Engineer: The target is an aminotransferase class V-fold PLP-dependent enzyme from an Actinomycetes bacterium.

Target sequence: MGPRRPRFFIAQGGIEVIAEVGVQRIRERQWELQDRVFEHADRLGLDVRTPPERRARGGVVNVRVGPEAERICHALLTRDVCTDFRGDGLRISPHFFTDEDDVDRCFAELGRLV

Starting binder: DELERLIRKFAEGKSKDDLIRILVEEGSKVLKPRQLAISEHAARRAIAKHPGKSLRELVLEFAVMLADTEAQARRDAAADQ

Analyst: Every structure and binding effect here is computed, not measured.

Engineer: If the binder carries E25Q, E26L, A63I and V64I, does it bind more strongly?

Analyst: No, predicted binding weakens sharply. Binder V64 originally rests against target I26 and H95, while the other edited residues make little contact. The mutant has no reliable placement on the target. Bulkier isoleucines may crowd helix 4, but no edit is isolated.

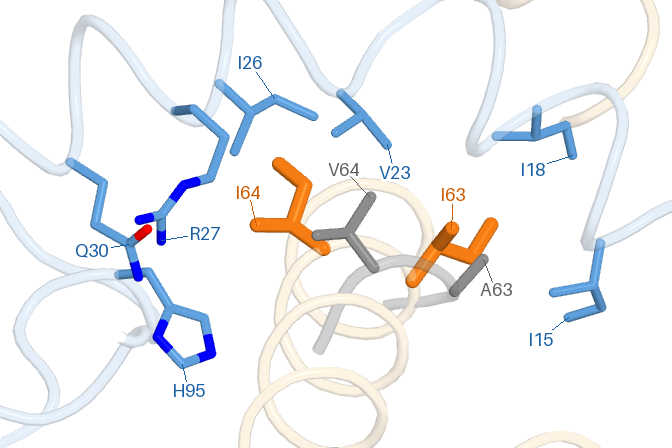
V64I and A63I near target I15, I18, I26 and H95, with old side chains gray, new ones orange and target residues blue. Only one of the repeated predictions is pictured each time, with dashes for its possible hydrogen bonds; the text goes by what most predictions agree on, which may be fewer bonds.

Engineer: Do L19R and A79S help or harm?

Analyst: They harm predicted binding badly, leaving no trustworthy binding mode. Binder L19 has no lasting target contact and A79 only grazes target R86, so contacts explain little. Arginine may disturb the binder's own hydrophobic core.

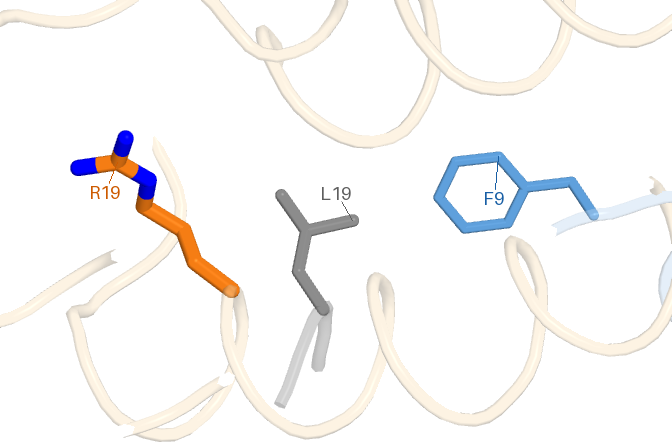
L19R near target F9, overlaid on the earlier pose.

Engineer: How does L23V with I38M rank against the starting binder?

Analyst: Above it in predicted binding, so this becomes the working design. On helix 3, M38 keeps isoleucine's contacts with target C82, D84 and F96 and adds T83, perhaps through its longer reach. Position 23 stays off the target, while binder L3 shifts from target I18 toward V21, G22 and R25. Either edit could be responsible.

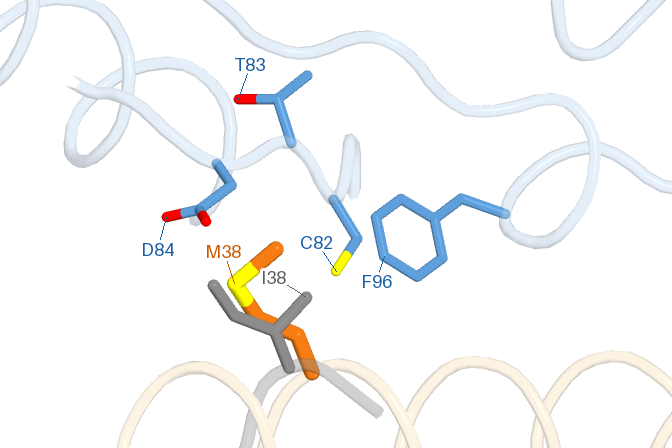
I38M beside target C82, T83, D84 and F96.

Engineer: Which way does affinity move with K9E and M38L?

Analyst: Downward, by prediction, so neither is kept. L38 gives up target T83, and position 9 has no steady contact either way. Binder F10 and V59 lose target I18, and L3 loses target R25. New contacts from binder K49 and A67 apparently fail to compensate. The cause could be either edit.

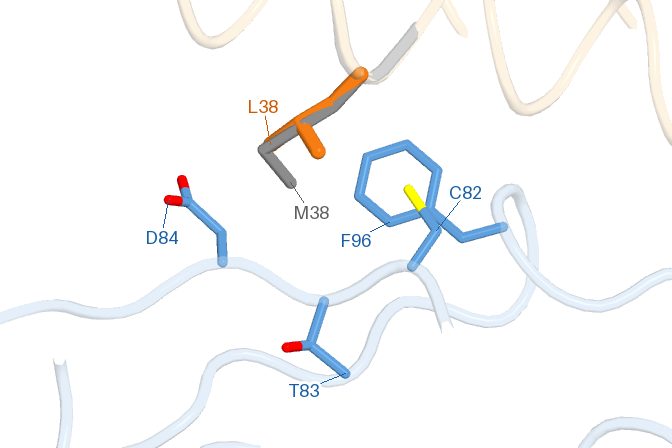
M38L beside target C82, T83, D84 and F96.

Engineer: Are F10L and E61P likely to hurt the interaction?

Analyst: Yes, severely: the prediction finds no convincing complex. Binder F10 lies against target G13, I15 and I18, a surface leucine may cover less well. E61 only brushes the target, but proline could distort helix 4.

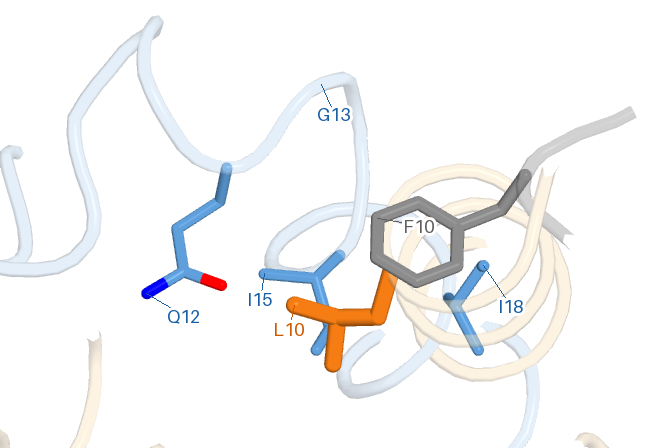
F10L near target G13, I15 and I18, overlaid on the earlier pose.

Engineer: Is binding impaired by K29W and R34N?

Analyst: Yes, heavily, and the predicted placement becomes uncertain. Binder K29 has no stable contact, but R34 forms a salt bridge with target D84 and leans on F85. Short, neutral asparagine cannot supply that charge pair, though the tryptophan may also contribute.

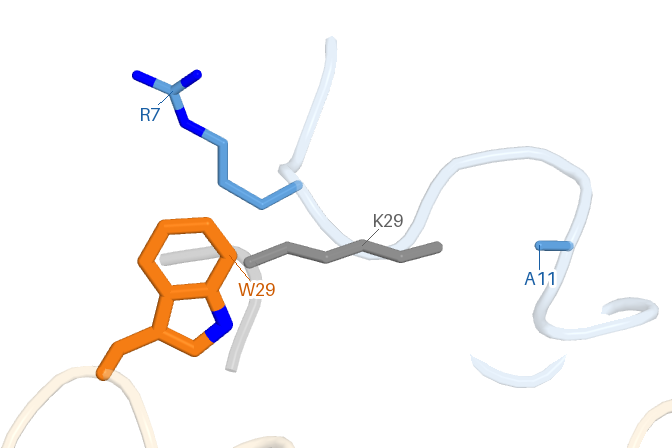
K29W near target R7 and A11, overlaid on the earlier pose.

Engineer: Would I22F, A63K, D68Y and A79S strengthen binding?

Analyst: No, it is predicted to be far weaker, without a dependable pose. Binder A63 nestles against target I15, I18 and A19, an awkward place for a long, charged lysine. Binder D68 pairs with target R27 and hydrogen-bonds to H95, and tyrosine removes its charge. The other edited positions make only glancing contact.

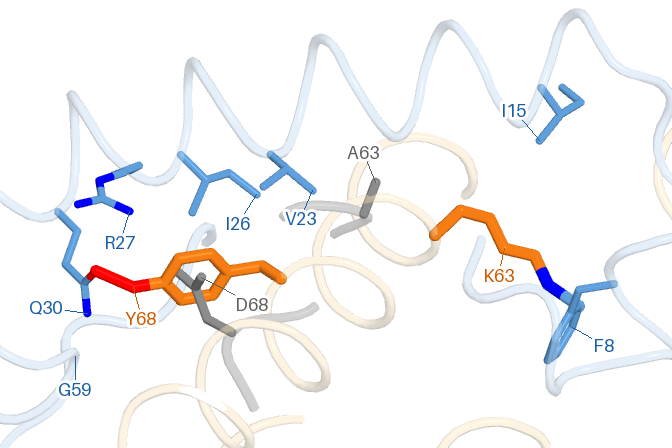
D68Y and A63K near target I15, I26, R27 and G59.

Engineer: Do R34L and R74E help or harm?

Analyst: They harm predicted binding greatly, and no clear pose emerges. Binder R74 sits near target R7, so glutamate might relieve repulsion. Any such benefit seems outweighed, plausibly because leucine cannot form the salt bridge to target D84.

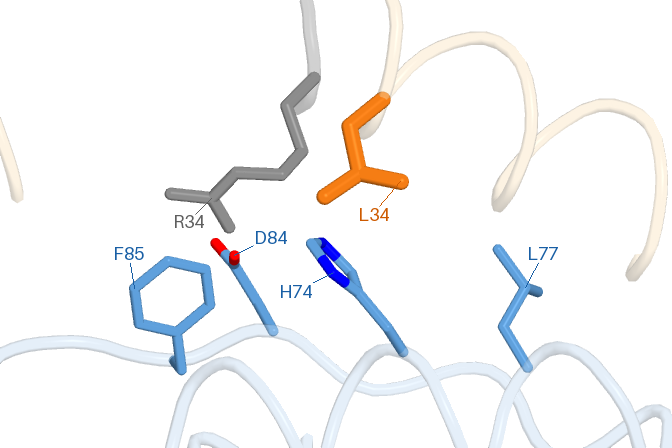
R34L near target L77, D84 and F85.

Engineer: Where does R34L with R75Y rank?

Analyst: Far below the working design in predicted binding, again with uncertain placement. Binder R75 merely skims target G58. The recurring loss of R34 points to its salt bridge, though R34 never changes alone.

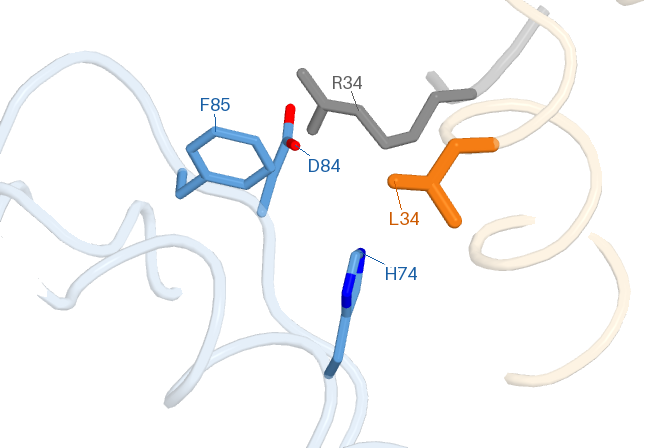
R34L near target H74, D84 and F85.

Engineer: Which direction does affinity take with E4D, I7V, M38L and E70R?

Analyst: Upward in the prediction, and all four enter the working design. D4 keeps the salt bridge to target R25, and V7 still touches target I18. On helix 4, R70 trades glutamate's hydrogen bond to the target R7 backbone for a salt bridge with target E16. That pairing may explain the gain, but it is not isolated. L38 again loses target T83, so that contact appears dispensable.

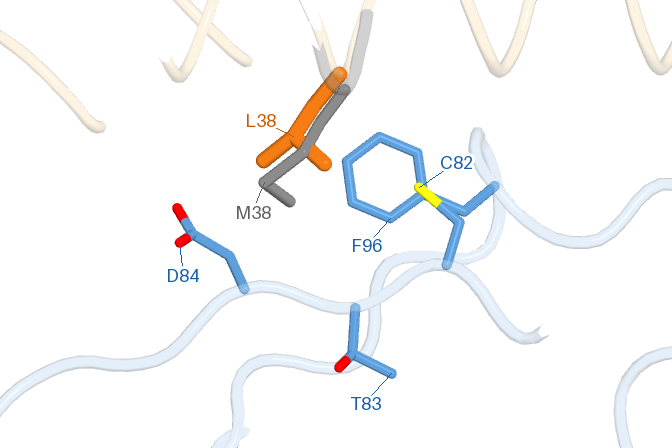
M38L beside target C82, T83, D84 and F96.

Engineer: Should L3I and K29S hurt the interaction?

Analyst: Yes, the predicted loss is large. Binder L3 touches target V21, G22 and R25, whereas I3 retains only V21. Binder D4 and L60 also lose target R25. Position 29 stays off the target, so isoleucine's branching close to the backbone may be unsettling this end of helix 1.

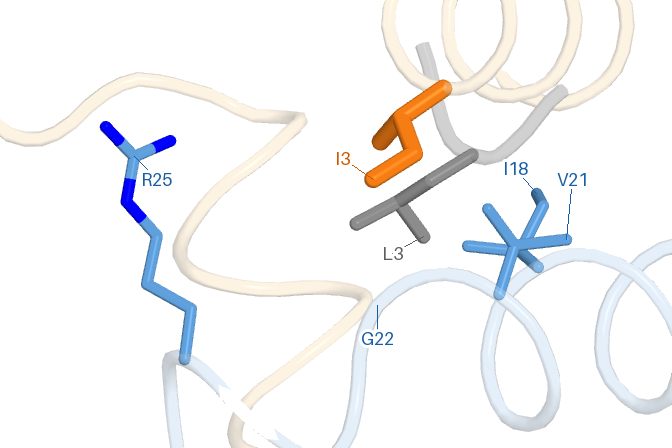
L3I beside target I18, V21, G22 and R25.

Engineer: Do V30S and T69F impair binding?

Analyst: Not at all, predicted binding is enhanced, and both join the working design. T69 makes no steady contact, but F69 reaches from helix 4 to target S93, H95 and F96. A broad nonpolar ring suits those aromatic neighbors and probably drives the gain, although S30, in a loop off the target, arrives with it. Binder E26 also gains target I15, while K49 loses its salt bridge to target D99.

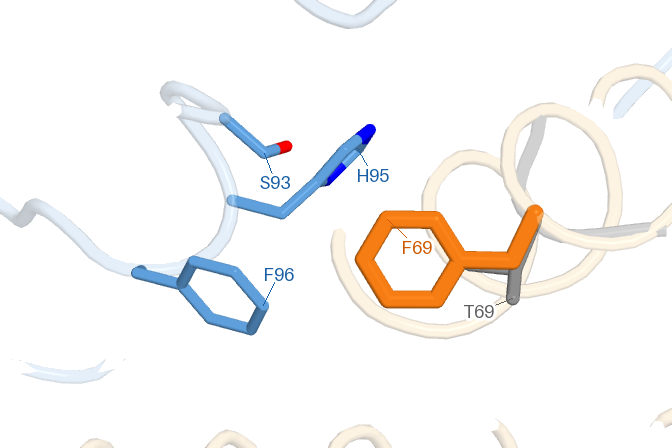
T69F beside target S93, H95 and F96.

Engineer: With E12R and H41R, does binding get stronger?

Analyst: No, predicted binding stays about the same, and the working design stands. R41 exchanges histidine's contact with target C82 for one with L77 and a salt bridge to target D80. Position 12 remains off the target. An added charge pair evidently need not bring a net gain.

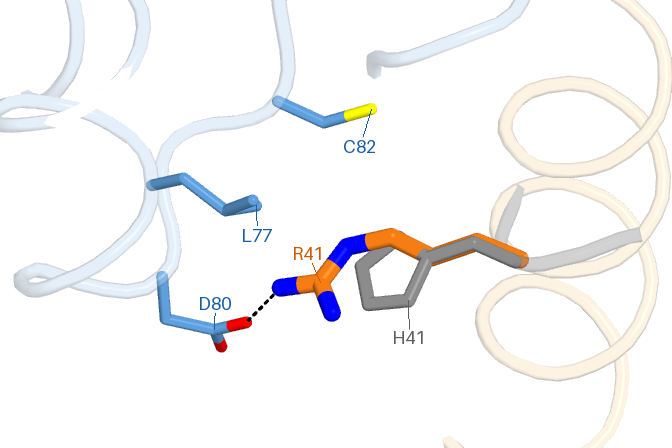
H41R beside target L77, D80 and C82.

Engineer: Do K49V and F69Y help or harm?

Analyst: They harm predicted binding. Y69 keeps target F96 but loses S93 and H95, suggesting the added hydroxyl fits poorly there. Neither residue at position 49 holds a steady contact, though an indirect effect is possible.

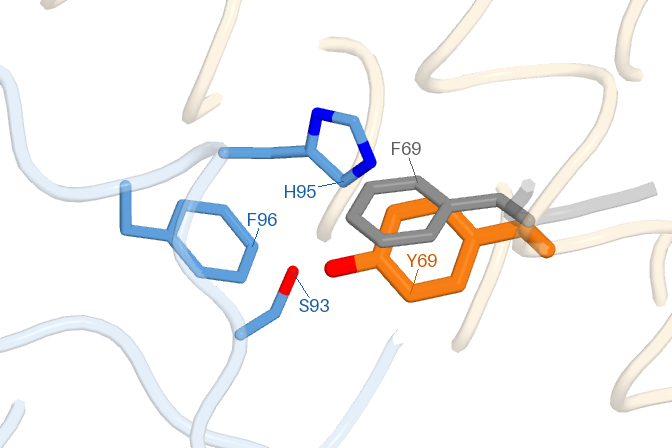
F69Y beside target S93, H95 and F96.

Engineer: How does E61V with D76N rank?

Analyst: Far below the working design, by prediction. Binder D76 forms salt bridges with target R86 and R91, and neutral N76 hardly meets either. Position 61 is marginal before and after, so the lost charge is the likelier cause.

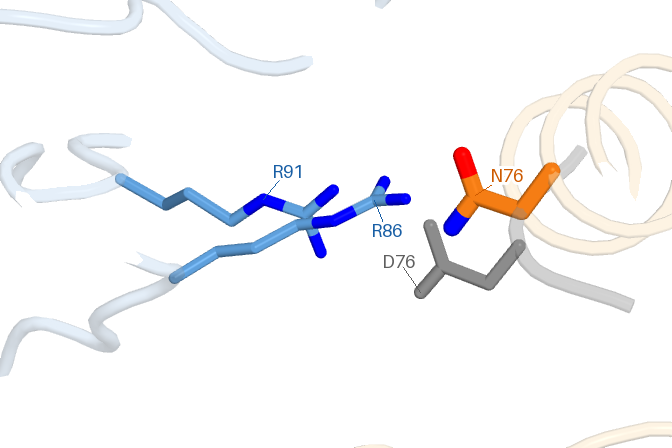
D76N beside target R86 and R91.

Engineer: Where does affinity go with L3F, L6N, F10I and F69A?

Analyst: Steeply downward in the prediction, with no credible pose. Binder L3, L6 and F10 line helix 1 against the target stretch from G14 to R25. These edits reshape that nonpolar face and make part of it polar, while alanine removes the ring beside target H95 and F96. Their effects cannot be separated.

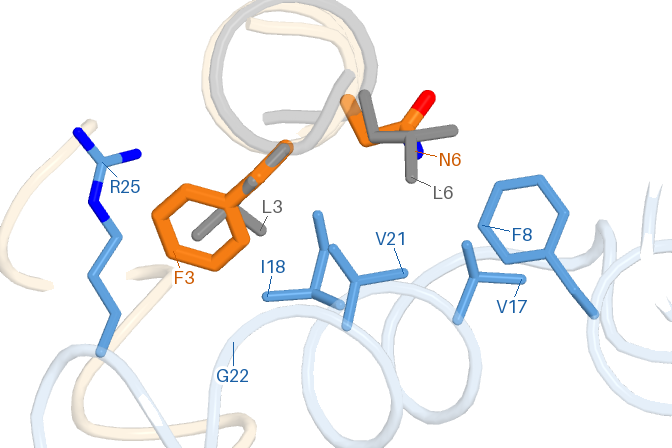
L3F and L6N near target I18, V21, G22 and R25.

Engineer: Are A63E and D68N likely to hurt?

Analyst: Yes, predicted binding falls sharply and the placement is unreliable. Glutamate puts a charge where binder A63 meets nonpolar target I15, I18 and A19. Asparagine resembles D68 in shape but cannot form its salt bridge with target R27. Either could be enough.

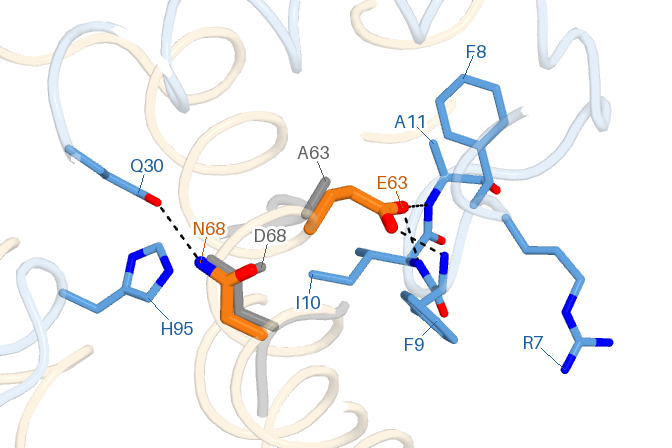
A63E and D68N near target F8, Q30 and H95.

Engineer: Is binding impaired by L3A, L6F, R34A and F69I?

Analyst: Yes, the predicted impairment is large. A3 keeps only target V21, and F6 moves from V21 to I18. A34 loses target D84 and F85, while I69 retains only F96. Binder D4 also loses its salt bridge to target R25. Several anchors seem to loosen together.

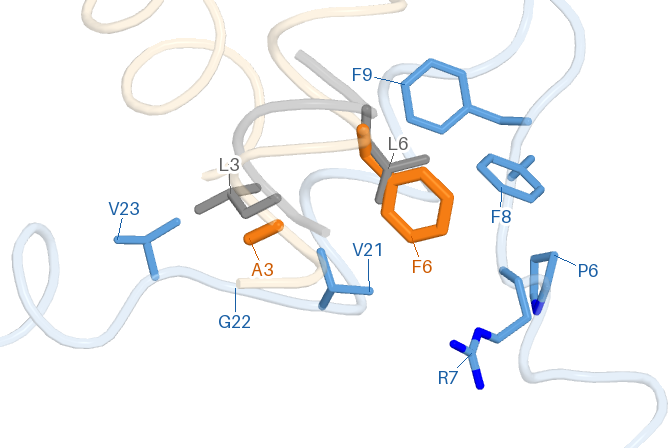
L6F and L3A near target F8, V21, G22 and V23.

Engineer: Which design is best overall, and what does this target want?

Analyst: The best carries E4D, I7V, L23V, V30S, I38L, T69F and E70R. Its predicted binding is far better than the start's, with a confidently modelled interface.

Final binder: DELDRLVRKFAEGKSKDDLIRIVVEEGSKSLKPRQLALSEHAARRAIAKHPGKSLRELVLEFAVMLADFRAQARRDAAADQ

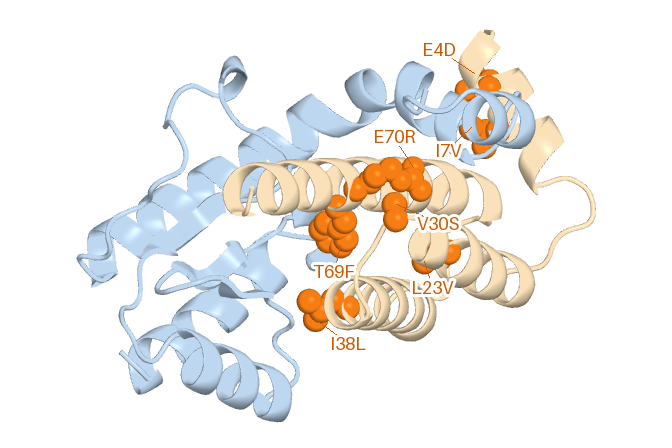
The final complex, with the target pale blue, the binder pale orange and side chains that differ from the start as orange spheres.

Analyst: The predictions favor nonpolar cover for the target surface from I15 to I26, supplied by binder L3, L6, V7, F10, L60, V64 and a small A63. They favor phenylalanine at binder 69 against target H95 and F96, and accept leucine or methionine at binder 38.

They also favor matched charges: binder R34 with target D84, R45 with target D80 and D102, and R70 with target E16. Among the binder's acids, D4 pairs with target R25, D68 with R27, and D76 with R86 and R91.

They disfavor removing the charge at binder 34, 68 or 76, putting bulk or charge at 63, and replacing L3, F10 or F69. Because the edits come in groups, these preferences are inferences, best supported where different mutants agree.